# Fitting a nanobody to an acyl carrier protein

How does a binder cover a greasy patch bordered by negative charge? That was the problem on this acyl carrier protein from the Bacillus cereus group, where largely helical hydrophobic surface lay beside aspartate and glutamate side chains.

The target's sequence was: MKSISNINDTIQKFVVEIEPRNQLPLELNSNFIDDLWFDSLSFIALIVSIETEYDIEINPENLVLDEIKTIEDLSILIFNTLKEKE

The starting nanobody was: QVQLVESGGGLVQTGDSLRLSCAASGRTDSIVASGWFRQAPGKERELVAAIVVSRGTQYYADFAKGRFTISRDNAKNMLYLRMSSLKPEDTAVYYCAAESRNSAGSRPTFHRYWGQGTQVTVSS

Predicted complex (target, then binder):
Amino acid sequence: MKSISNINDTIQKFVVEIEPRNQLPLELNSNFIDDLWFDSLSFIALIVSIETEYDIEINPENLVLDEIKTIEDLSILIFNTLKEKE
Amino acid sequence: QVQLVESGGGLVQTGDSLRLSCAASGRTDSIVASGWFRQAPGKERELVAAIVVSRGTQYYADFAKGRFTISRDNAKNMLYLRMSSLKPEDTAVYYCAAESRNSAGSRPTFHRYWGQGTQVTVSS
């Protein structure tokens, strides 16, 4: 089972790969839009990268930017998605 | 390299429909997501709609839901935006965008590509 800490590290790696203006380490409360130079298309690219990495399909209904704003928000969603797959 | 060229913009009346097209060329097999953005005078550029290339999953801004439809023709490398029930508030330059992923070597890299934009003007 992947830990939330491992998931946070993976998300941070992808964030930097997608938008290189970001430098590790990133704060867990960093907001994708407000802090990380993301727009909606780059966020979608992040989701695609995560789905490939973990071999999962994230339900689009769970991907609401009003609710998934930060690295920590996304980590929790991914953790719960992986837990349900077990 | 990916090149994006928009077409289909123009002057229309309130209530009209319009279809925008975006032709992609170059390394189009690297595109993982595509979308439409718009920018009205004095406003920031904002997402209109996006589509995941592999799965076809669609995302819409709130103002676009129920009025706009994004679609992609993978064989032709064409991205479309069908806009219906147009309002003066939809007046903007519309941009096609693509996010590409290059997985050569051990570390992926991502690149954002933009078209030059196509003007949509909706009159009363």

Every structure and outcome here was computed, and none came from an assay. Residues are numbered sequentially along each chain, not by an antibody scheme. Each candidate changed the incumbent, the best nanobody so far, and was compared with it.

## Valine 52 to threonine

We began in CDR2, where Val52 rested against the target's Val48. Threonine brought a large predicted gain, and this candidate became the incumbent. Thr52 kept the same contact, adding a hydroxyl to a similar branched shape, but the contacts did not explain the gain.

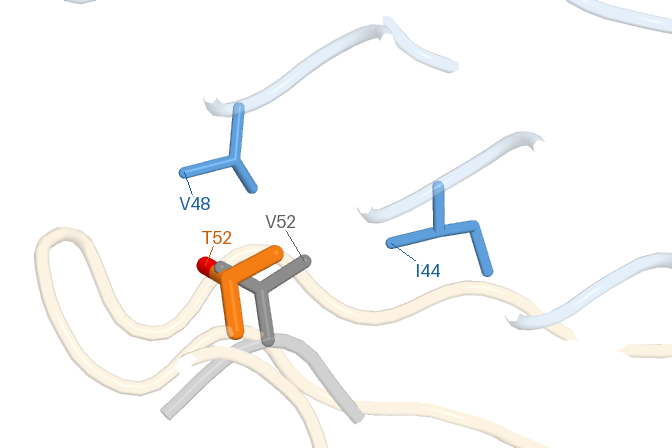
Valine 52 to threonine near target Ile44 and Val48, with the old side chain gray, the new one orange and the target's residues blue. Each close-up shows one of several predicted models, with close polar atoms joined by dashes; some don't hold up in repeat predictions, and the text doesn't count them.

## Alanine 50 to serine

Ala50, also in CDR2, grazed the target's Leu41 and Ile44. Serine was predicted to weaken binding greatly. It brushed those residues and target Ser40, so perhaps its hydroxyl was shielded from water without finding a partner.

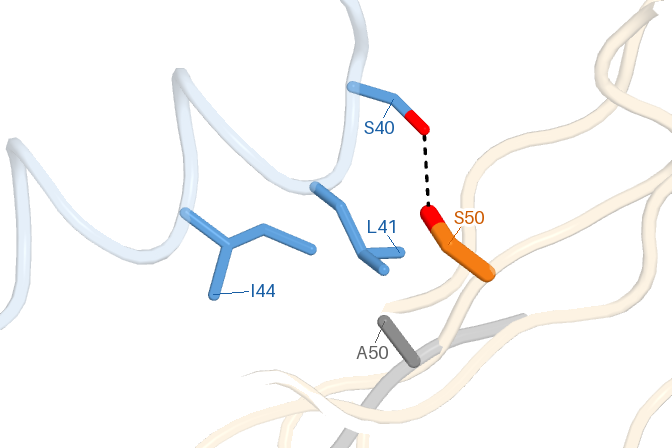
Alanine 50 to serine beside target Ser40, Leu41 and Ile44.

## Serine 54 to asparagine, arginine 107 to lysine

Ser54 in CDR2 skimmed the target's Val48, and Arg107 in CDR3 its Val16 and Glu17. Predicted affinity was essentially unchanged, so the incumbent stayed. Asn54 packed against Val48 and hydrogen-bonded to target Glu51, while Lys107 made no lasting contact. A new hydrogen bond did not guarantee progress.

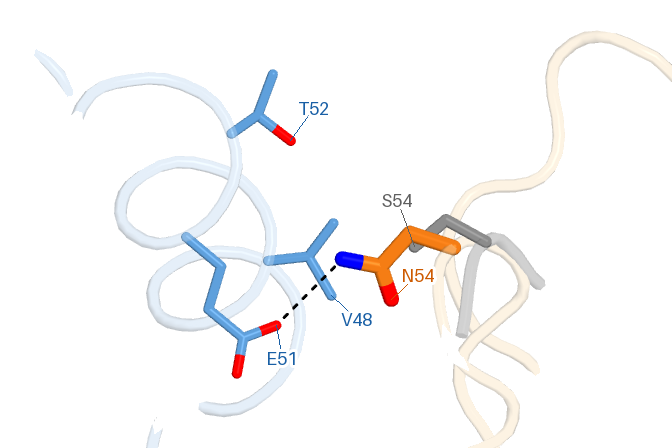
Serine 54 to asparagine near target Val48, Glu51 and Thr52.

## Tyrosine 59 to tryptophan, phenylalanine 110 to tyrosine

Tyr59 in CDR2 covered the target's Ile44, Pro60 and Leu63; Phe110 in CDR3 covered its Glu17, Ile18 and Ala45. This candidate was far inferior by the score. Trp59 lost Pro60, while Tyr110 traded Ala45 for a hydrogen bond to target Ser49. The binder's Arg55 also lost its bond to the backbone of target Ile56, so the larger ring may have shifted CDR2.

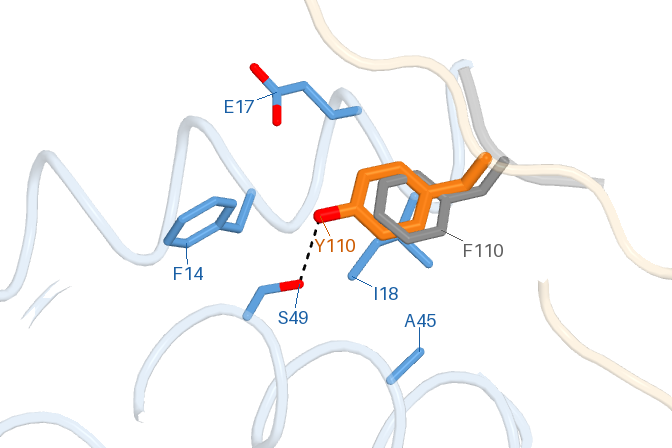
Phenylalanine 110 to tyrosine near target Glu17, Ile18, Ala45 and Ser49.

## Tyrosine 59 to phenylalanine, glutamate 99 to aspartate

Here Tyr59, on that same patch, changed together with Glu99, which reached from CDR3 to the target's Leu41. The result was a large predicted loss, and the complex could not be modelled reliably. Aspartate may have held its charge awkwardly near the leucine, though neither change was isolated.

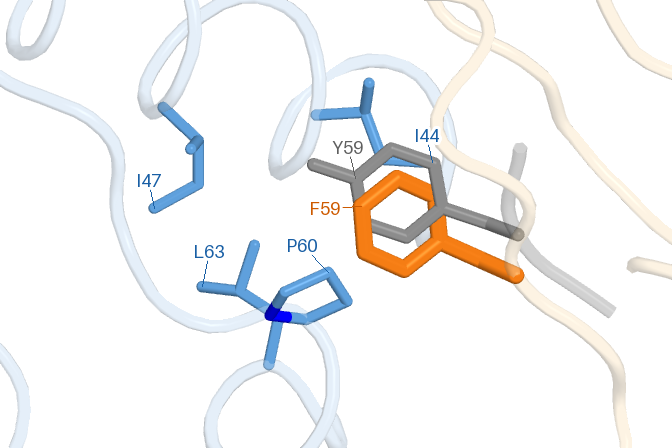
Tyrosine 59 to phenylalanine near target Ile44, Ile47, Pro60 and Leu63.

## Alanine 104 to serine, phenylalanine 110 to tyrosine

Ala104 in CDR3 had no regular partner, whereas Phe110 lay on the target's Glu17, Ile18 and Ala45. The pair left predicted affinity about level and was not kept. Ser104 remained unengaged, and Tyr110 again bonded to target Ser49. Tyrosine thus seemed tolerated, casting suspicion on Trp59 for the earlier loss.

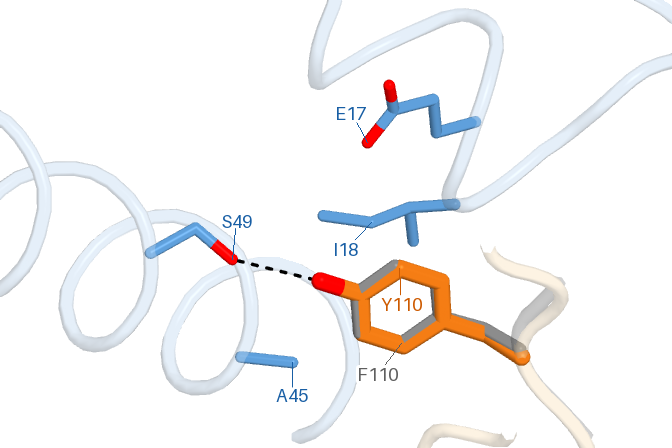
Phenylalanine 110 to tyrosine beside target Glu17, Ile18, Ala45 and Ser49.

## Arginine 112 to tyrosine

Arg112 in CDR3 formed a salt bridge with the target's Asp39 and leaned on its Leu41. With tyrosine, predicted affinity decreased sharply, and no trustworthy binding arrangement emerged. Arginine offers a greasy stem and a positive tip, and a neutral ring probably could not do both jobs.

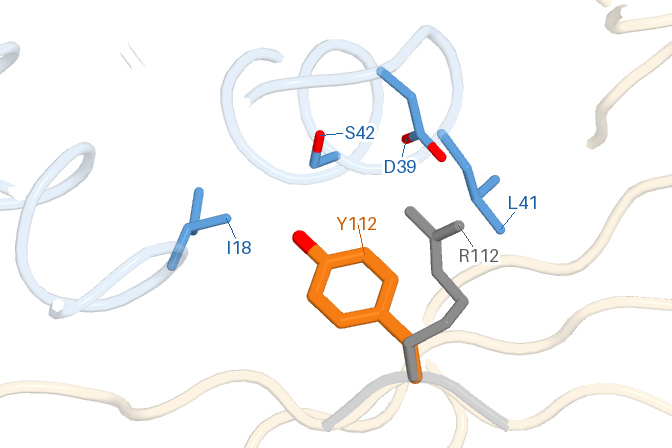
Arginine 112 to tyrosine, overlaid on the earlier pose, near target Asp39, Leu41 and Ser42.

## Serine 34 to tyrosine, arginine 55 to glutamate

Ser34 in CDR1 grazed the target's Leu41. Arg55 in CDR2 formed salt bridges with its Glu51 and Glu57 and bonded to its Ile56 backbone. These changes were expected to reduce affinity greatly. Tyr34 still only brushed Leu41, while Glu55 put negative charge beside Glu57, plausibly turning attraction into repulsion.

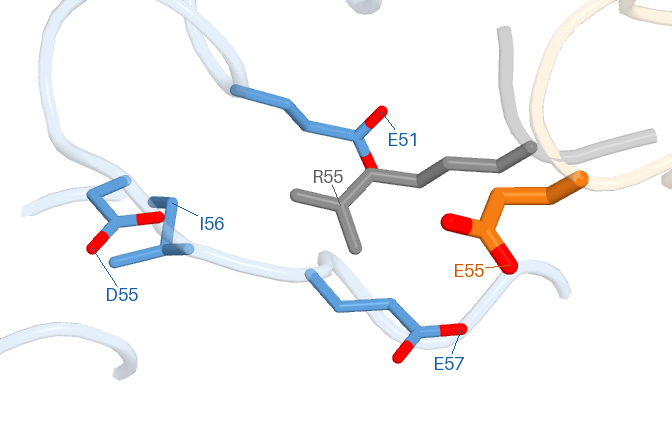
Arginine 55 to glutamate near target Glu51, Asp55, Ile56 and Glu57.

## Alanine 33 to lysine, arginine 112 to leucine

Ala33 in CDR1 lightly touched the target's Leu41 and Ile44, and Arg112 paired with its Asp39. The candidate was markedly inferior by the score, with no dependable placement on the target. Charge had been added near hydrophobic surface and removed beside an acid; either could have hurt.

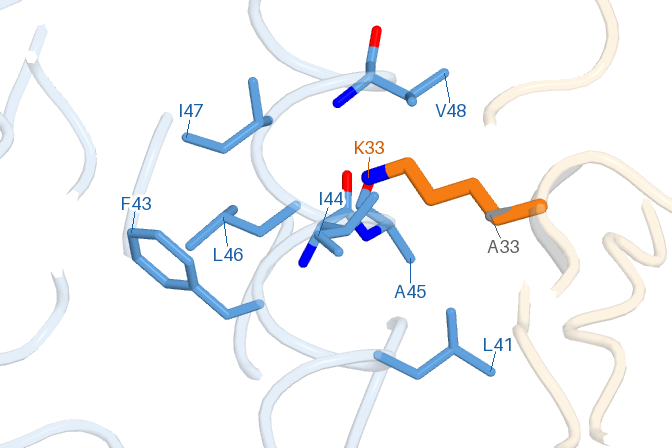
Alanine 33 to lysine, overlaid on the earlier pose, near target Leu41, Ile44, Ala45 and Val48.

## Alanine 50 to lysine, alanine 97 to lysine

Ala50 and Ala97, the latter in CDR3, both skimmed the target's Leu41, with Ala50 also near its Ile44. Two lysines gave a steep predicted loss and left the binding geometry uncertain. Long, charged side chains probably did not fit here, however acidic the surrounding rim.

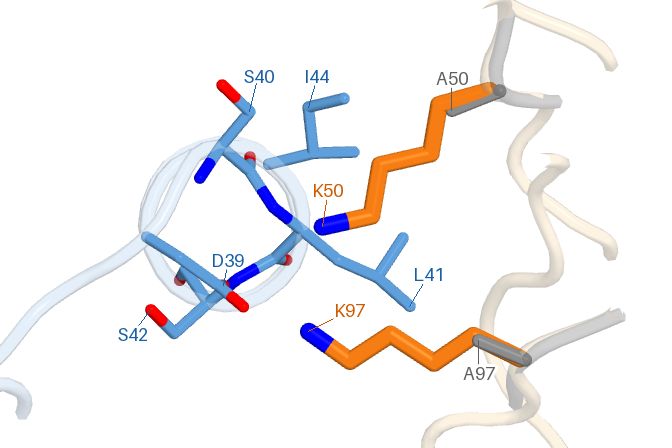
Alanines 50 and 97 to lysine, overlaid on the earlier pose, near target Asp39, Leu41 and Ile44.

## Tyrosine 59 to tryptophan, phenylalanine 110 to tryptophan

Tyr59 lay across the target's Ile44, Pro60 and Leu63, and Phe110 across its Glu17, Ile18 and Ala45. Enlarging both was predicted to weaken binding. Trp110 preserved its contacts, but Trp59 again lost Pro60 and the binder's Arg55 its backbone bond, suggesting trouble at position 59.

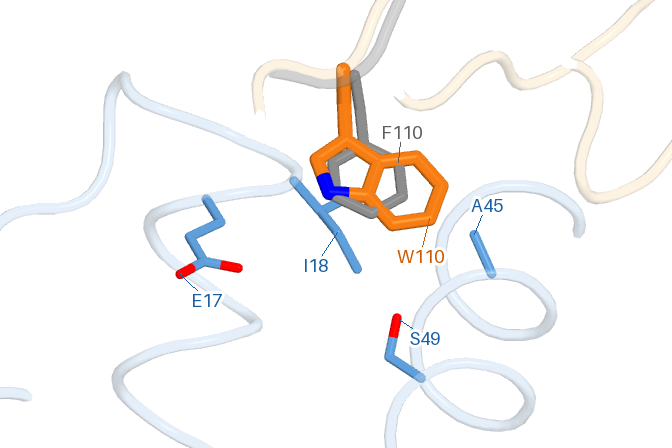
Phenylalanine 110 to tryptophan near target Glu17, Ile18, Ala45 and Ser49.

## Tyrosine 59 to phenylalanine, proline 108 to serine

Tyr59 was now paired with Pro108, which sat in CDR3 against the target's Glu17. The candidate was comparable by the score, and the incumbent remained. Phe59 kept target Ile44 and Leu63 but not Pro60, while Ser108 made a backbone hydrogen bond to Glu17. With phenylalanine apparently acceptable, Asp99 became the likelier cause of that earlier loss.

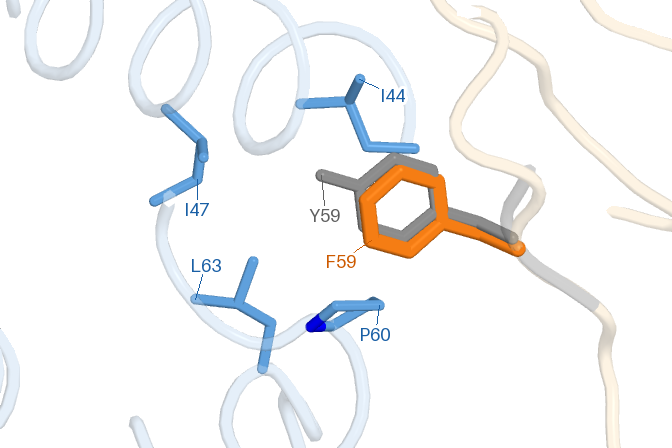
Tyrosine 59 to phenylalanine beside target Ile44, Ile47, Pro60 and Leu63.

## Glutamine 58 to arginine, glutamate 99 to isoleucine

Gln58 in CDR2 just reached the target's Pro60, and Glu99 lay against its Leu41. Predicted affinity increased, and both changes entered the incumbent. Arg58 remained peripheral, while Ile99 packed against Leu41 and target Ala45. The binder's Arg112 swapped its Leu41 contact for a hydrogen bond to target Ser42. Replacing an acid with hydrocarbon likely suited this surface, although added positive charge could also have helped.

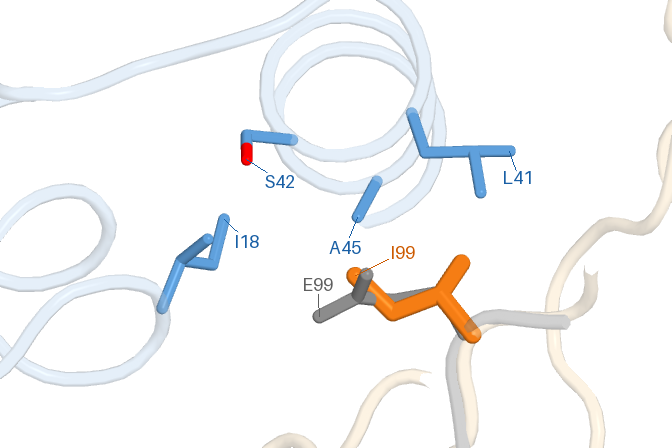
Glutamate 99 to isoleucine near target Ile18, Leu41, Ser42 and Ala45.

## Alanine 33 to valine, phenylalanine 110 to tyrosine

Ala33 now grazed only the target's Ile44, while Phe110 still covered its Glu17, Ile18 and Ala45. This pair was expected to enhance affinity and was carried forward. Val33 packed against target Leu41, Ile44 and Ala45, and Tyr110 bonded to target Ser49. Valine plausibly filled spare room, including beside the Ala45 that tyrosine released, but the credit could not be divided.

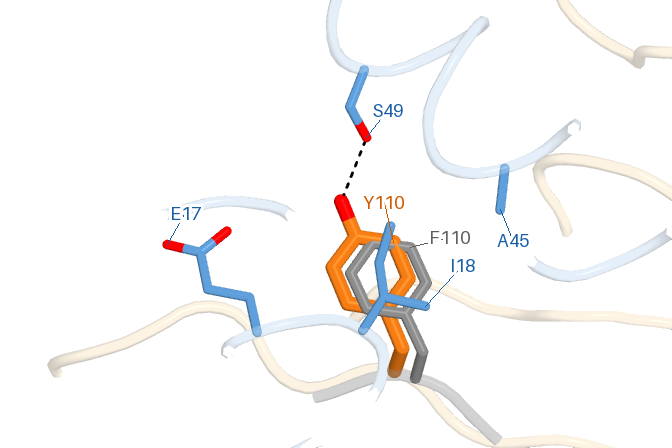
Phenylalanine 110 to tyrosine among target Glu17, Ile18, Ala45 and Ser49.

## Serine 34 to glycine, tyrosine 110 to arginine

Ser34 skimmed the target's Leu41; Tyr110 met its Glu17, Ile18 and Ser49. Predicted affinity fell substantially. Arg110 kept those partners and added a backbone bond to Glu17, and Gly34 still brushed Leu41, but the binder's Val33 lost target Ile44. Glycine may have loosened CDR1, or the ring may have been missed.

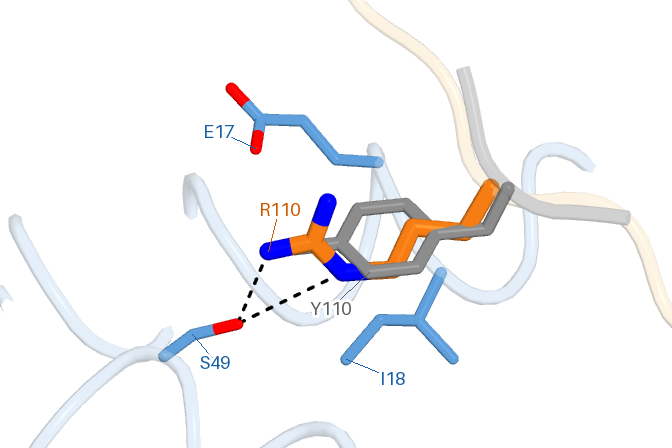
Tyrosine 110 to arginine near target Glu17, Ile18 and Ser49.

## Tyrosine 59 to tryptophan, arginine 112 to methionine

In this incumbent, Tyr59 covered the target's Ile44 and Pro60, and Arg112 engaged its Asp39 and Leu41. A large predicted loss followed. Trp59 added target Ile47 and Leu63, and Met112 kept Leu41, but the salt bridges to Asp39 and from binder Arg55 to target Glu57 disappeared. Extra packing apparently could not replace them.

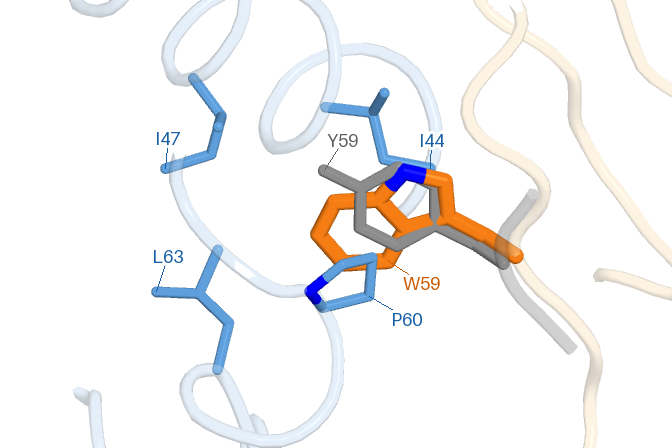
Tyrosine 59 to tryptophan near target Ile44, Ile47, Pro60 and Leu63.

## Arginine 55 to asparagine, tyrosine 110 to lysine

Arg55 paired with the target's Glu57, and Tyr110 engaged its Glu17, Ile18 and Ser49. The changes were predicted to weaken binding severely. Asn55 only grazed target Glu51, Lys110 found no stable partner, and the binder's Thr57 and Tyr59 left target Pro60. Both flanks of the interface had probably loosened.

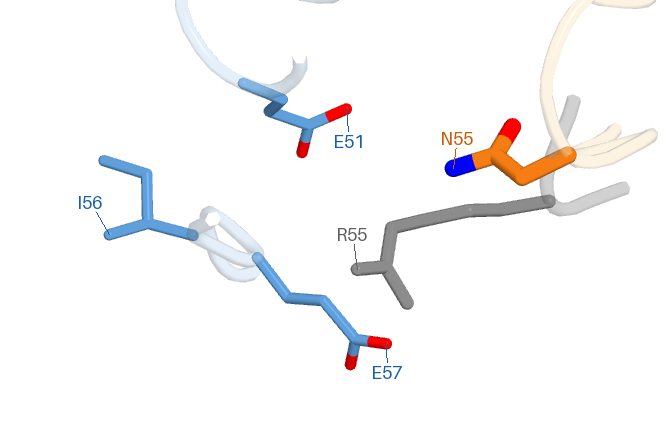
Arginine 55 to asparagine near target Glu51, Ile56 and Glu57.

## What the predictions favored

The best design carried Val33, Thr52, Arg58, Ile99 and Tyr110. It was far superior to the start by the score, with a confidently modelled interface.

Its sequence was: QVQLVESGGGLVQTGDSLRLSCAASGRTDSIVVSGWFRQAPGKERELVAAITVSRGTRYYADFAKGRFTISRDNAKNMLYLRMSSLKPEDTAVYYCAAISRNSAGSRPTYHRYWGQGTQVTVSS

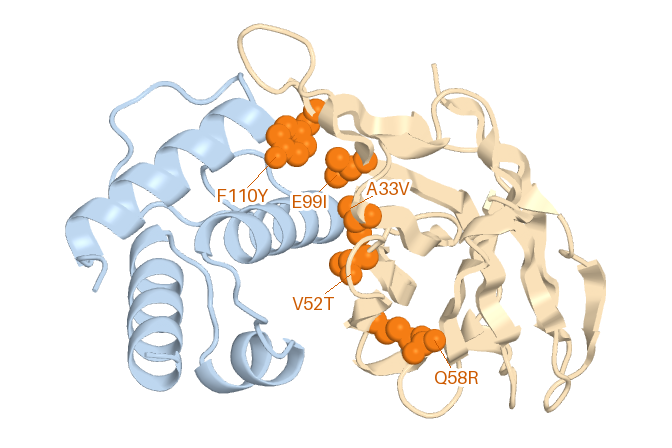
The final complex, with the target pale blue, the binder pale orange and the changed side chains as orange spheres.

The predictions favored a hydrophobic centre: binder Val33 and Ile99 over the target's Leu41 and Ala45, supported by framework Phe37 and Leu47, with a small alanine at 50. They preferred threonine to valine at 52, against target Val48. Aromatic rings suited the flanks, with tyrosine or perhaps phenylalanine at 59 over target Ile44, and tyrosine at 110 reaching target Ile18 and Ser49. At the rim, they favored arginines at 55 and 112, paired with target Glu57 and Asp39.

Candidates that lost either arginine, carried tryptophan at 59, lacked a ring at 110, or put serine at 50 or lysine in the centre all brought predicted losses, though most carried paired changes. Positive charge was favored where it could reach an acid, and compact hydrocarbon over the greasy patch.